# A nanobody against a helix and strand of a stress-response barrel protein

An arginine stands out from a helix at the binding site, a long, charged side chain close to a stretch of mostly nonpolar loop and strand. It belongs to the target, a stress-response A/B barrel domain-containing protein from Rhodospirillales, of which the sequence here may be a single domain. Every structure described is a prediction, and every statement about binding is deduced from those structures without any measurement.

Target sequence: MAKINHVVLFGWTAEATEHQKQACAEALAGLKAIIPGLLAYSGGDQNSPEAPGQGIDFGFVMTFTDAAARDAYLPHPDHQRVIREFIAPILRQVQVFDYALTD

Starting nanobody (VHH): EVQLVESGGGLVQPGGSLRLSCTASGMTGGFYDMGWYRQAPGNQRELAATIYNDGVTDYADSVKGRFTISRDKNTVYLQMNSLKPEDTAVYYCHLRVIYLGRPVKEYWGQGTQVTVSS

Structure prediction before any mutation:
């Protein structure tokens, strides 16, 4: 069973405040303690010199034990709560890229 | 092309009930919230009720306990009970869609008049 990296990139709205962005980052990081099979989380603000004009402000990687764990995370009530309360209010756009880890 | 079609407005006496419906067509998936906003003449459009993609609902304080929002697939309903004159407004269906790789989009219906008058 291959581990899965779930990579998500967000662009925030112009109206998003620093407090809202920080709360969102903390809520996402907090999911590691809650979500079964979520092995690792790493997230942060965009800081690439190659990024200007792309409209991507924040990104994270979650590592899951396998595809089944990733699939169960998607509808998980705590994931949905984080979307509703922290992500959606400041979200302008989102991209998702998932891949399996090769050992 | 996404289109929203509302129905169910009308004239009703205080204490009466109405049920609004709104059907979204032309959607190609996505994570979406649906809801109802209302606007009385001379006022700003304000939220009345929302149903989120996960089924959680939220209501303006002024309608809590009287209005109930629900959804069946692409159709959202607003059951309005114990109507008051201050509920008189044009009610707009609202759709907010999160597509992957594209900007978030919002869509509005044309509006349906609700009049509460003795």
């Amino acid at each position: 069973m291959a581990k899965i990296n779930h990579v998500v990139l967000f662009g925030w709205t112009a109206e998003a405040t620093e407090h809202q962005k920080q709360a969102c980052a903390e809520a996402l990081a907090g999911l590691k303690a809650i979500i079964p099979g979520l092995l690792a989380y790493s997230g942060g603000d965009q800081n690439s010199p190659e990024a200007p004009g792309q409209g991507i402000d924040f990104g994270f990687v979650m590592t899951f034990t396998d595809a089944a764990a990733r699939d169960a995370y998607l509808p998980h009530p705590d994931h949905q709560r984080v979307i509703r309360e922290f992500i959606a209010p400041i979200l302008r756009q989102v991209q998702v890229f998932d891949y399996a880890l090769t050992d | 092309e996404v289109q929203l079609v509302e129905s169910g407005g009308g004239l009703v006496q205080p204490g009466g009930s109405l049920r609004l419906s709104c059907t979204a067509s032309g959607m190609t998936g996505g994570f979406y919230d649906m809801g109802w906003y209302r606007q009385a003449p001379g006022n700003q459009r304000e939220l009345a009720a929302t149903i989120y993609n996960d089924g959680v609902t939220d209501y303006a304080d002024s309608v809590k306990g009287r209005f109930t929002i629900s959804r069946d697939k692409n159709t959202v309903y607003l059951q309005m009970n114990s109507l008051k004159p201050e509920d008189t407004a044009v009610y707009y269906c609202h759709l907010r869609v999160i597509y992957l790789g594209r900007p978030v989009k919002e869509y509005w219906g044309q509006g349906t008049q609700v009049t509460v008058s003795s």

Residues are numbered sequentially along each chain, without an antibody numbering scheme. At the start, the binder's CDR2 meets the target helix at Gln80 and Arg84. Its CDR3 meets the target loop at Ala88 and Leu91 and the strand that begins at Arg92. Each step makes one or more swaps in the binder and is compared with the reference, the best design up to that point.

## CDR3 along the target strand

Step 1 is I98R/G101S. Binder Ile98 rests against target Leu91, and binder Gly101 shares a backbone hydrogen bond with target Val94. Predicted affinity falls, and the variant cannot be placed reliably on the target. A charge beside leucine or a side chain in a tight turn could be responsible, but the two are not separated.

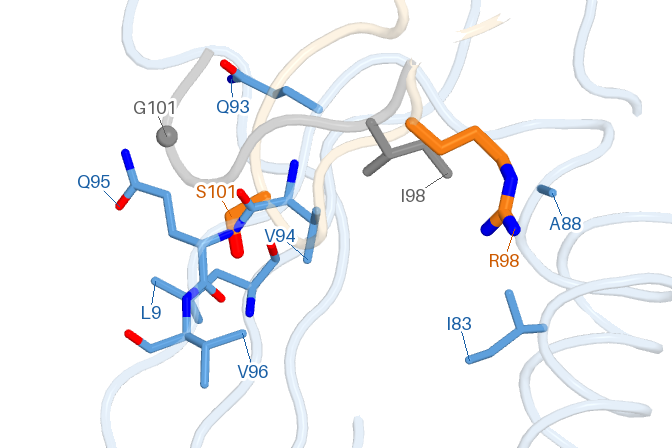
I98R/G101S laid onto the reference pose, with old side chains in gray, new ones in orange and target residues, including Ala88 and Val94, in blue. Each close-up shows one of several predicted models, with close polar atoms joined by dashes; the text counts only contacts that most of the models share.

Step 2, Y99F, removes the hydroxyl from a binder tyrosine that only grazes target Val94. The variant is expected to be a weaker binder, and its position is uncertain. So faint a contact does not explain the result, though a polar tip may suit this largely peripheral position.

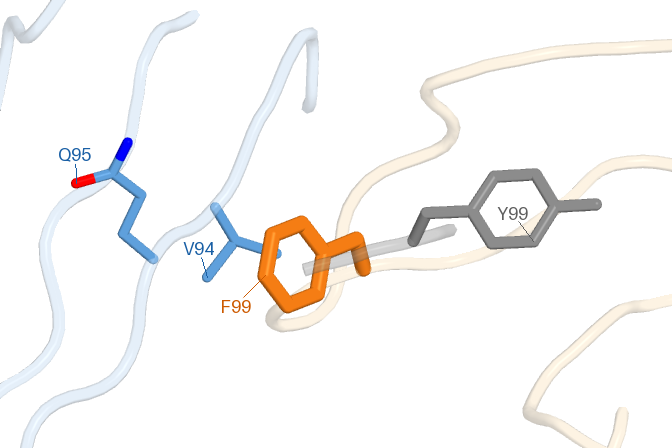
Y99F laid onto the reference pose, with target Val94 and Gln95.

In step 3, P103A replaces a binder proline that brushes target Arg92 and Gln93. The swap is predicted to destabilize the complex, and no dependable pose remains. Proline restricts the backbone, so it may help hold CDR3 in shape for pairing with the strand.

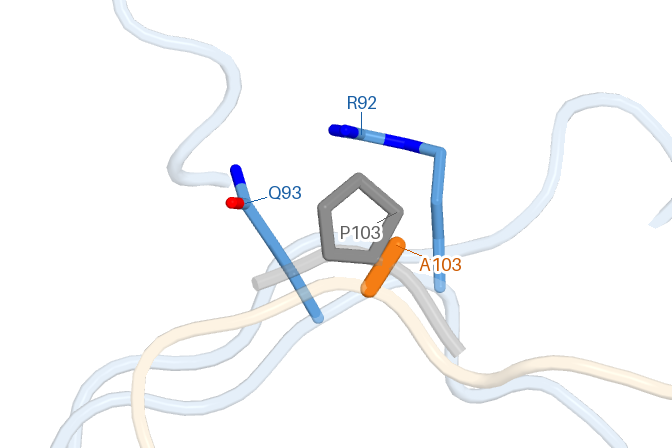
P103A beside target Arg92 and Gln93.

Step 4 combines F31L/L100R/V104Q. Binder Phe31 lightly meets target Gln80 and Ile83, and binder Leu100 skims target Val94 and Val96. Binder Val104 lies against target Leu91 and Arg92, with a backbone hydrogen bond to the latter. By the model, this design is less likely to bind, and its contacts cannot be assigned. Each swap gives up nonpolar character or surface, so any could contribute.

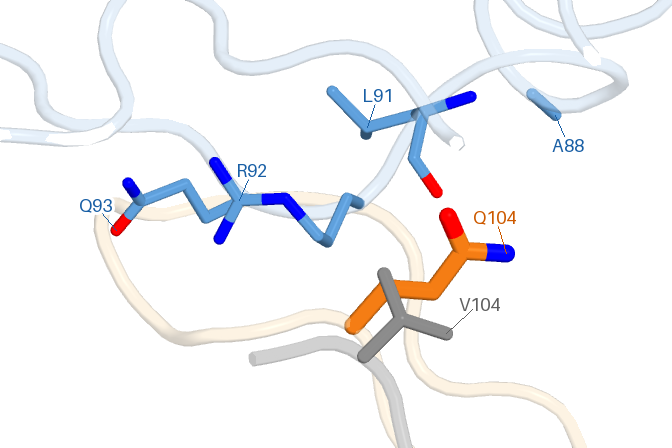
V104Q with target Ala88, Leu91, Arg92 and Gln93.

Step 5 changes that valine alone, with V104W at the contact with target Leu91 and Arg92. It is predicted to diminish binding, and the docking becomes unreliable. Tryptophan is also hydrophobic, but it is probably too bulky where the two backbones approach, and it lacks the β-branching that favors a strand.

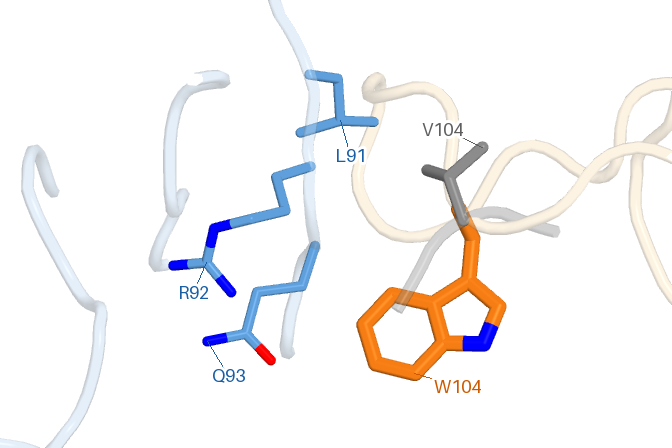
V104W laid onto the reference pose, with target Leu91, Arg92 and Gln93.

Step 6, I98R/L100I/G101L, alters the binder's contact with target Leu91, its light touch on target Val94 and Val96, and the glycine bonded to Val94. A weaker binder is expected, with no settled placement. As in step 1, an arginine arrives at binder position 98 while the glycine is lost, so the cause stays unresolved.

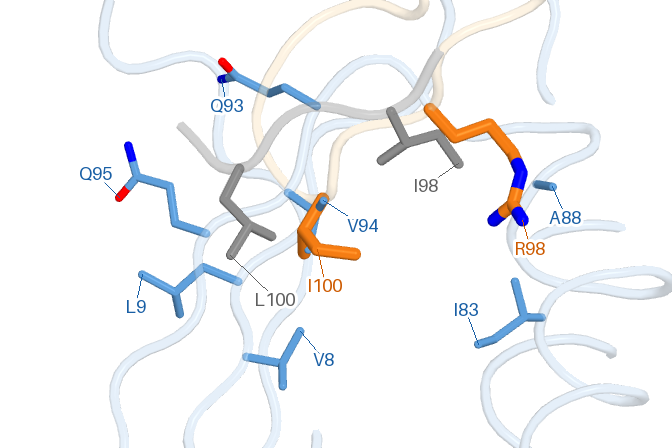
I98R/L100I laid onto the reference pose, with target residues including Ile83, Ala88 and Val94.

Step 7, V104H, puts a polar ring in place of the binder valine beside target Leu91 and Arg92. Predicted affinity drops, and the pose is again doubtful. Together with the tryptophan result, this suggests a preference for a compact, aliphatic side chain here.

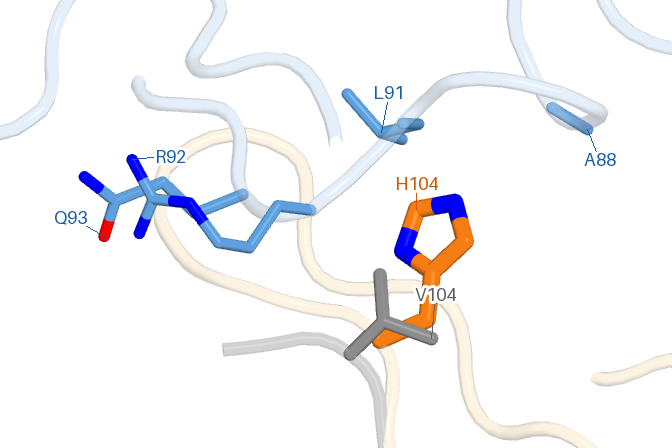
V104H laid onto the reference pose, with target Ala88, Leu91, Arg92 and Gln93.

Step 8 is R96T/L100I/G101D. Binder Arg96 leans on target Ala88 and hydrogen-bonds to the backbone of target Ala88 and Leu91, while binder Leu100 and Gly101 sit by target Val94. The set is predicted to destabilize the complex, leaving no clear arrangement. Threonine is probably too short to reach the loop's carbonyls, although the other swaps may also matter.

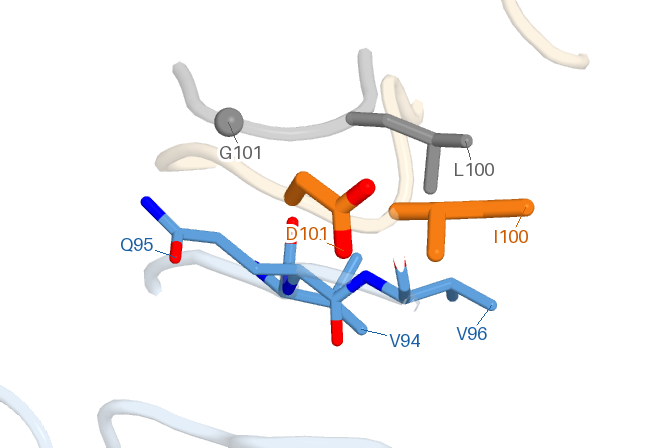
L100I/G101D laid onto the reference pose, with target Val94, Gln95 and Val96.

## The helix and its adjoining loop

Step 9 pairs D54Y/Y99W. Binder Asp54 touches target Gln80 and forms a salt bridge with target Arg84, whereas binder Tyr99 just reaches target Val94. The model rates the variant less likely to bind and cannot position it firmly. Tyrosine cannot supply the charge pair, a plausible cost that is not separable from the added tryptophan.

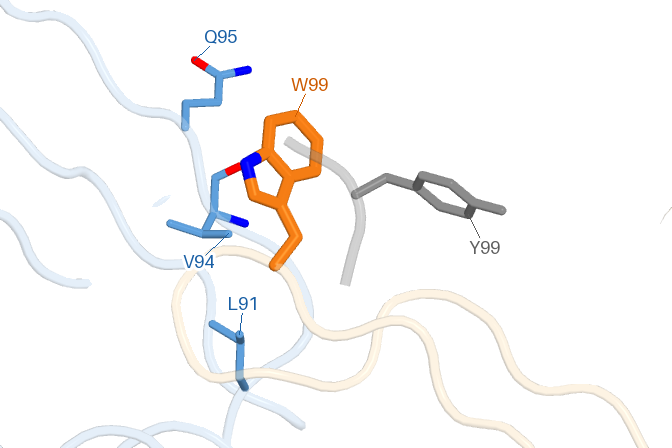
Y99W laid onto the reference pose, with target Leu91, Val94 and Gln95.

Step 10, F31Y/I98Q, adds polarity to the binder ring near target Gln80 and Ile83 and to the binder residue against target Leu91. These swaps are predicted to diminish binding, and no trustworthy contacts emerge. Both may bring polar groups toward nonpolar side chains that offer them no hydrogen-bond partner.

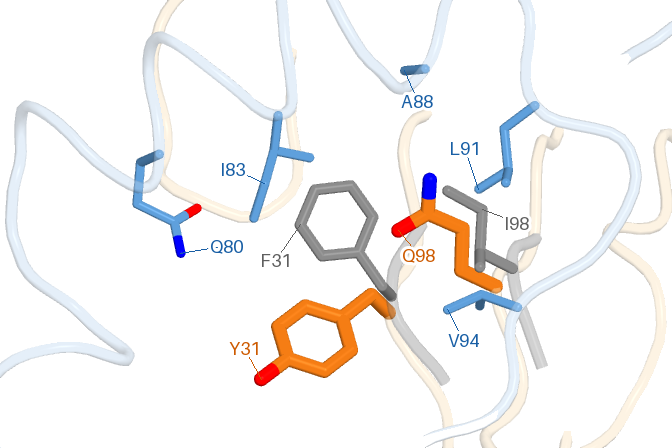
F31Y/I98Q with target Gln80, Ile83, Ala88, Leu91 and Val94.

In step 11, D54E lengthens the binder acid that touches target Gln80 and pairs with target Arg84. Predicted affinity falls, with the complex poorly defined. Since the charge is unchanged, the salt bridge probably depends on aspartate's short reach, or CDR2 depends on it for its shape.

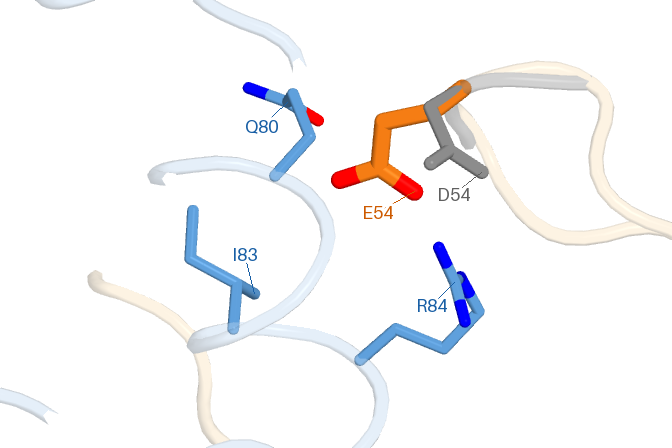
D54E laid onto the reference pose, with target Gln80, Ile83 and Arg84.

Step 12 makes R96F/Y99V/P103S, replacing the binder arginine bonded to target Ala88 and Leu91 and two residues that skirt the target strand at Arg92 to Val94. The result is expected to bind more weakly and has no secure pose. Phenylalanine cannot donate the arginine's hydrogen bonds, and losing the proline was already unfavorable in step 3.

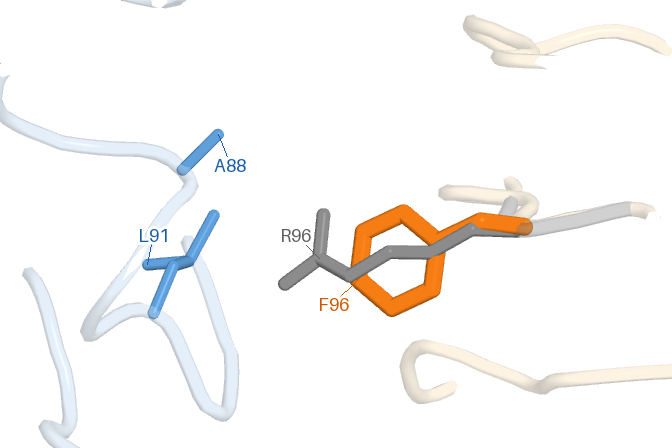
R96F laid onto the reference pose, with target Ala88 and Leu91.

## CDR3 and CDR2 across the site

Step 13 is R96W/L100V/G101Y, at the binder's hydrogen bonds to target Ala88 and Leu91 and its approach to target Val94 and Val96. By the model, binding becomes less likely, and the orientation is unresolved. Large rings may fit poorly in place of a flexible arginine and a glycine, but no single swap can be blamed.

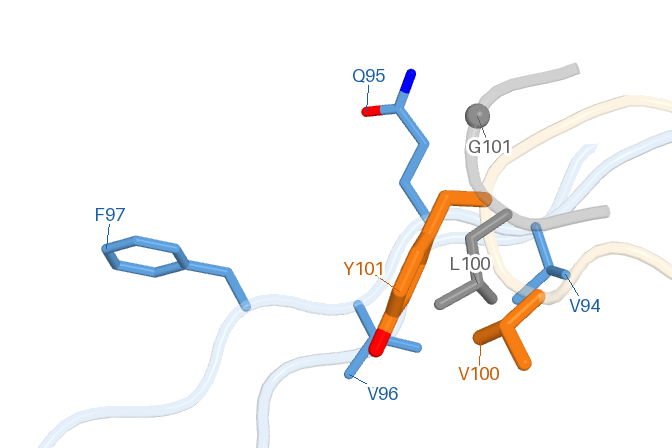
L100V/G101Y laid onto the reference pose, with target Val94, Gln95, Val96 and Phe97.

Step 14, I98W/V104D, replaces two binder residues that lie against target Leu91, the second also bonded to target Arg92. The pair is predicted to destabilize the complex and yields no convincing placement. An acid near Arg92 might look attractive, but the valine's bond there runs through the backbone, and its side chain probably serves to cover nonpolar surface.

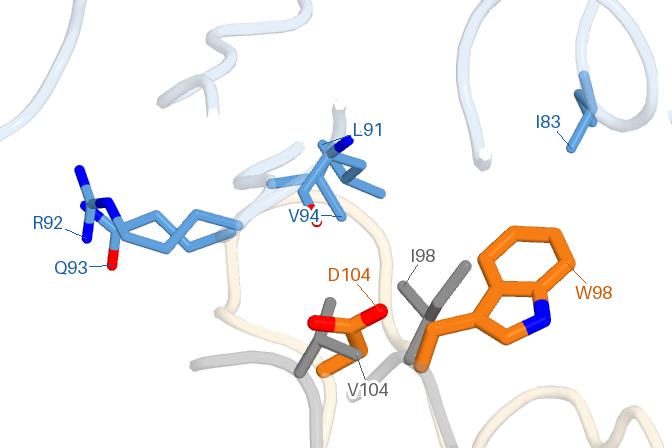
I98W/V104D laid onto the reference pose, with target Ile83, Leu91, Arg92, Gln93 and Val94.

Step 15, D54V/R96Y/G101Y, changes the binder residues that make polar links to target Arg84, to the Ala88 and Leu91 backbone, and to Val94. Predicted affinity declines, and the binder finds no well-defined position. The helix, loop and strand anchors may all be disturbed, so little can be inferred about any one.

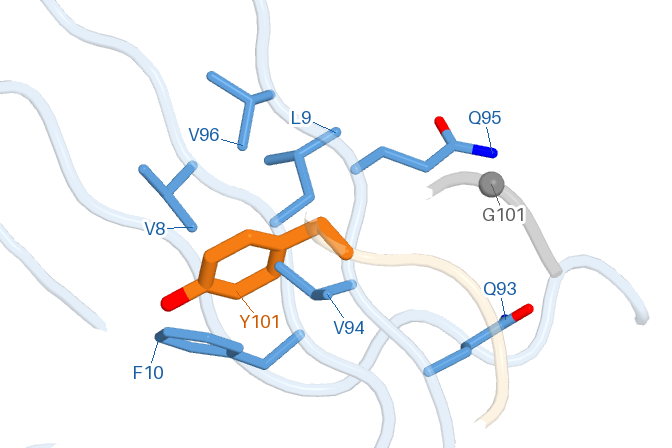
G101Y laid onto the reference pose, with target residues including Phe10, Val94 and Val96.

Step 16 is Y52F/R102E. Binder Tyr52 lies against target Arg84, and binder Arg102 grazes target Arg92 and Gln93. The swaps are predicted to boost binding, and this design becomes the reference. Binder Phe52 keeps the contact with Arg84, suggesting that the ring suffices. Binder Glu102 lightly meets target Arg92, Gln93 and Val94, and binder Leu100 now settles against target Val96. Reversing the charge may relieve repulsion from Arg92, though no salt bridge appears and neither swap is tested alone.

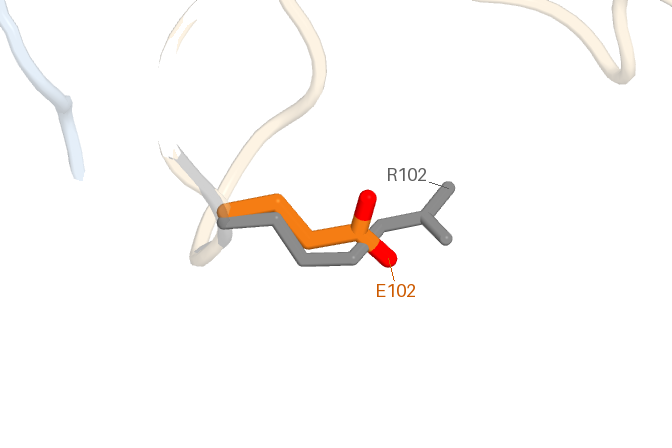
R102E, with no target residue close enough to be drawn.

## CDR1 and the neighboring loops

Step 17 brings G30W/N53S/Y99R. Binder Gly30 and Asn53 have no lasting contact with the target, and binder Tyr99 skims target Val94. Predicted affinity rises sharply, and all three swaps pass into the reference. Binder Trp30 now lies against target Ile83 and Val94, spanning helix and strand. Binder Ser53 makes no steady contact, and binder Arg99 still only brushes Val94. New packing also joins binder Phe31 to target Arg84, binder Ile98 to target Ala88, and binder Leu100 to target Val94. Burial of nonpolar surface by the indole is a plausible reason, but its share is not isolated.

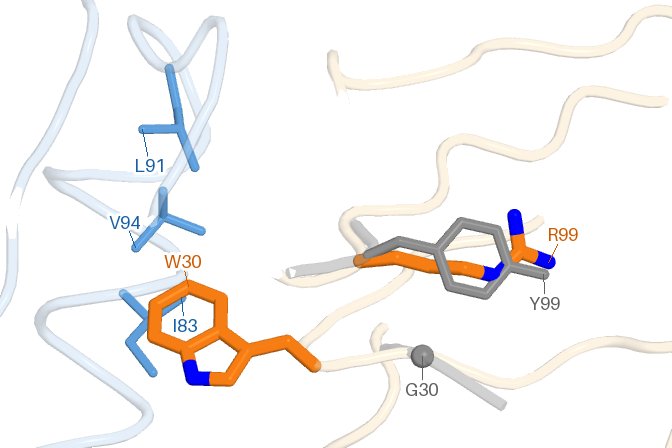
G30W/Y99R with the old binder laid onto the new pose, beside target Ile83, Leu91 and Val94.

Step 18 is V56A/R96L/L100S. In this reference, binder Val56 rests on target Arg84, binder Arg96 touches target Ala88 and bonds to its backbone, and binder Leu100 covers target Val94 and Val96. The variant is expected to be a much weaker binder, and the reference stands. Binder Ala56 scarcely reaches Arg84, and binder Leu96 has no steady contact. Binder Ser100 still touches target Val96 and hydrogen-bonds to its backbone, while binder Ser53 gains a hydrogen bond to target Gln80. These new bonds apparently cannot repay the lost packing and loop anchor.

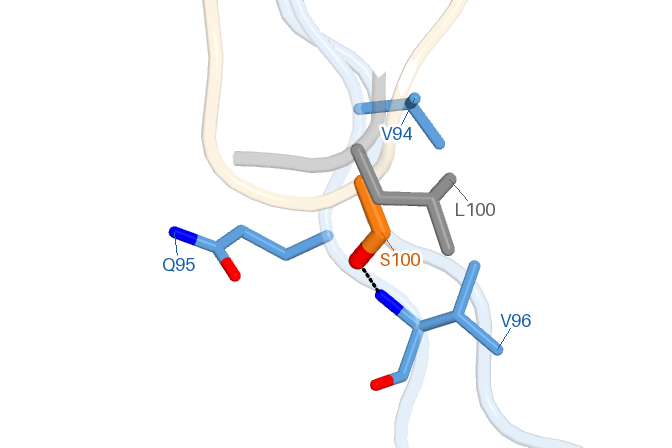
L100S with target Val94, Gln95 and Val96.

Step 19, D33E, lengthens a binder acid that has no persistent contact with the target. The swap is predicted to stabilize the complex and is kept. Binder Glu33 makes no steady contact either, but binder Phe31 now reaches target Ala88. Binder Arg96 regains its hydrogen bond to the target Leu91 backbone while giving up its packing against Ala88. The effect is probably indirect, perhaps through the positioning of these neighbors.

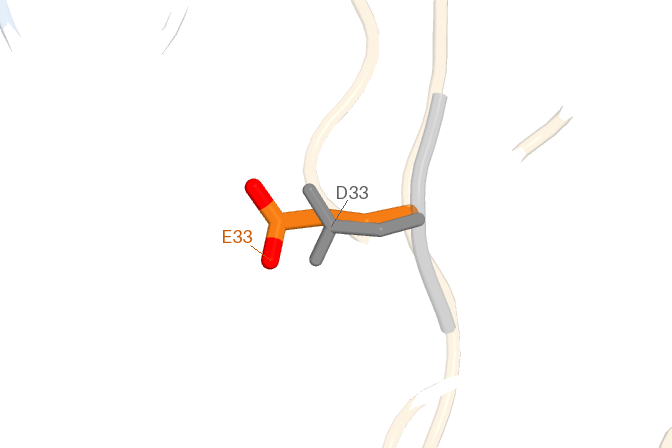
D33E, with no target residue close enough to be drawn.

## What the target wants from a binder

The best design is that of step 19, carrying G30W/D33E/Y52F/N53S/Y99R/R102E. It is expected to be a far stronger binder than the starting nanobody, and its interface is modelled with confidence.

Final nanobody: EVQLVESGGGLVQPGGSLRLSCTASGMTGWFYEMGWYRQAPGNQRELAATIFSDGVTDYADSVKGRFTISRDKNTVYLQMNSLKPEDTAVYYCHLRVIRLGEPVKEYWGQGTQVTVSS

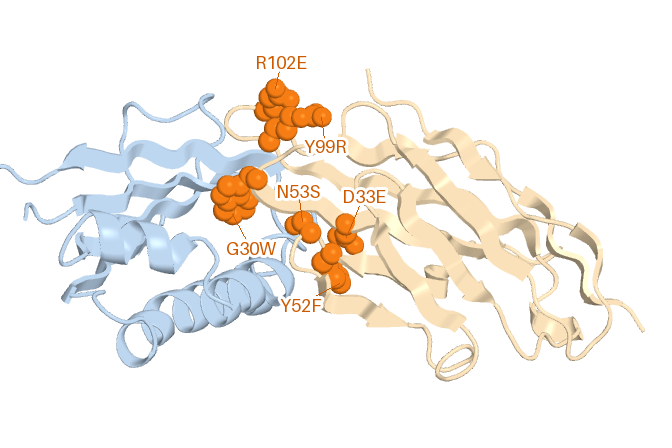
The whole final complex, with the target in pale blue, the binder in pale orange and side chains that differ from the start as orange spheres.

At the helix, the predictions favor surrounding target Arg84 with the binder's rings Phe31 and Phe52, the nonpolar Val56, and the short acid Asp54, which supplies the salt bridge. They also favor a large aromatic, binder Trp30, across target Ile83 and Val94. At the target loop, the preferred design offers a long hydrogen-bond donor, binder Arg96, to the backbone of Ala88 and Leu91, and an aliphatic residue, binder Ile98, to their nonpolar surface. Along the strand, binder Leu100 covers target Val94 and Val96, while binder Gly101 and Val104 pair with the backbone of target Val94 and Arg92.

Single swaps give the clearest guidance. They favor glutamate at binder position 33, and argue against lengthening Asp54, putting a ring at 104, replacing Pro103 with alanine or using phenylalanine at 99. Combined swaps suggest, less firmly, keeping binder Arg96, Ile98 and Gly101, and not trading nonpolar packing for an extra hydrogen bond.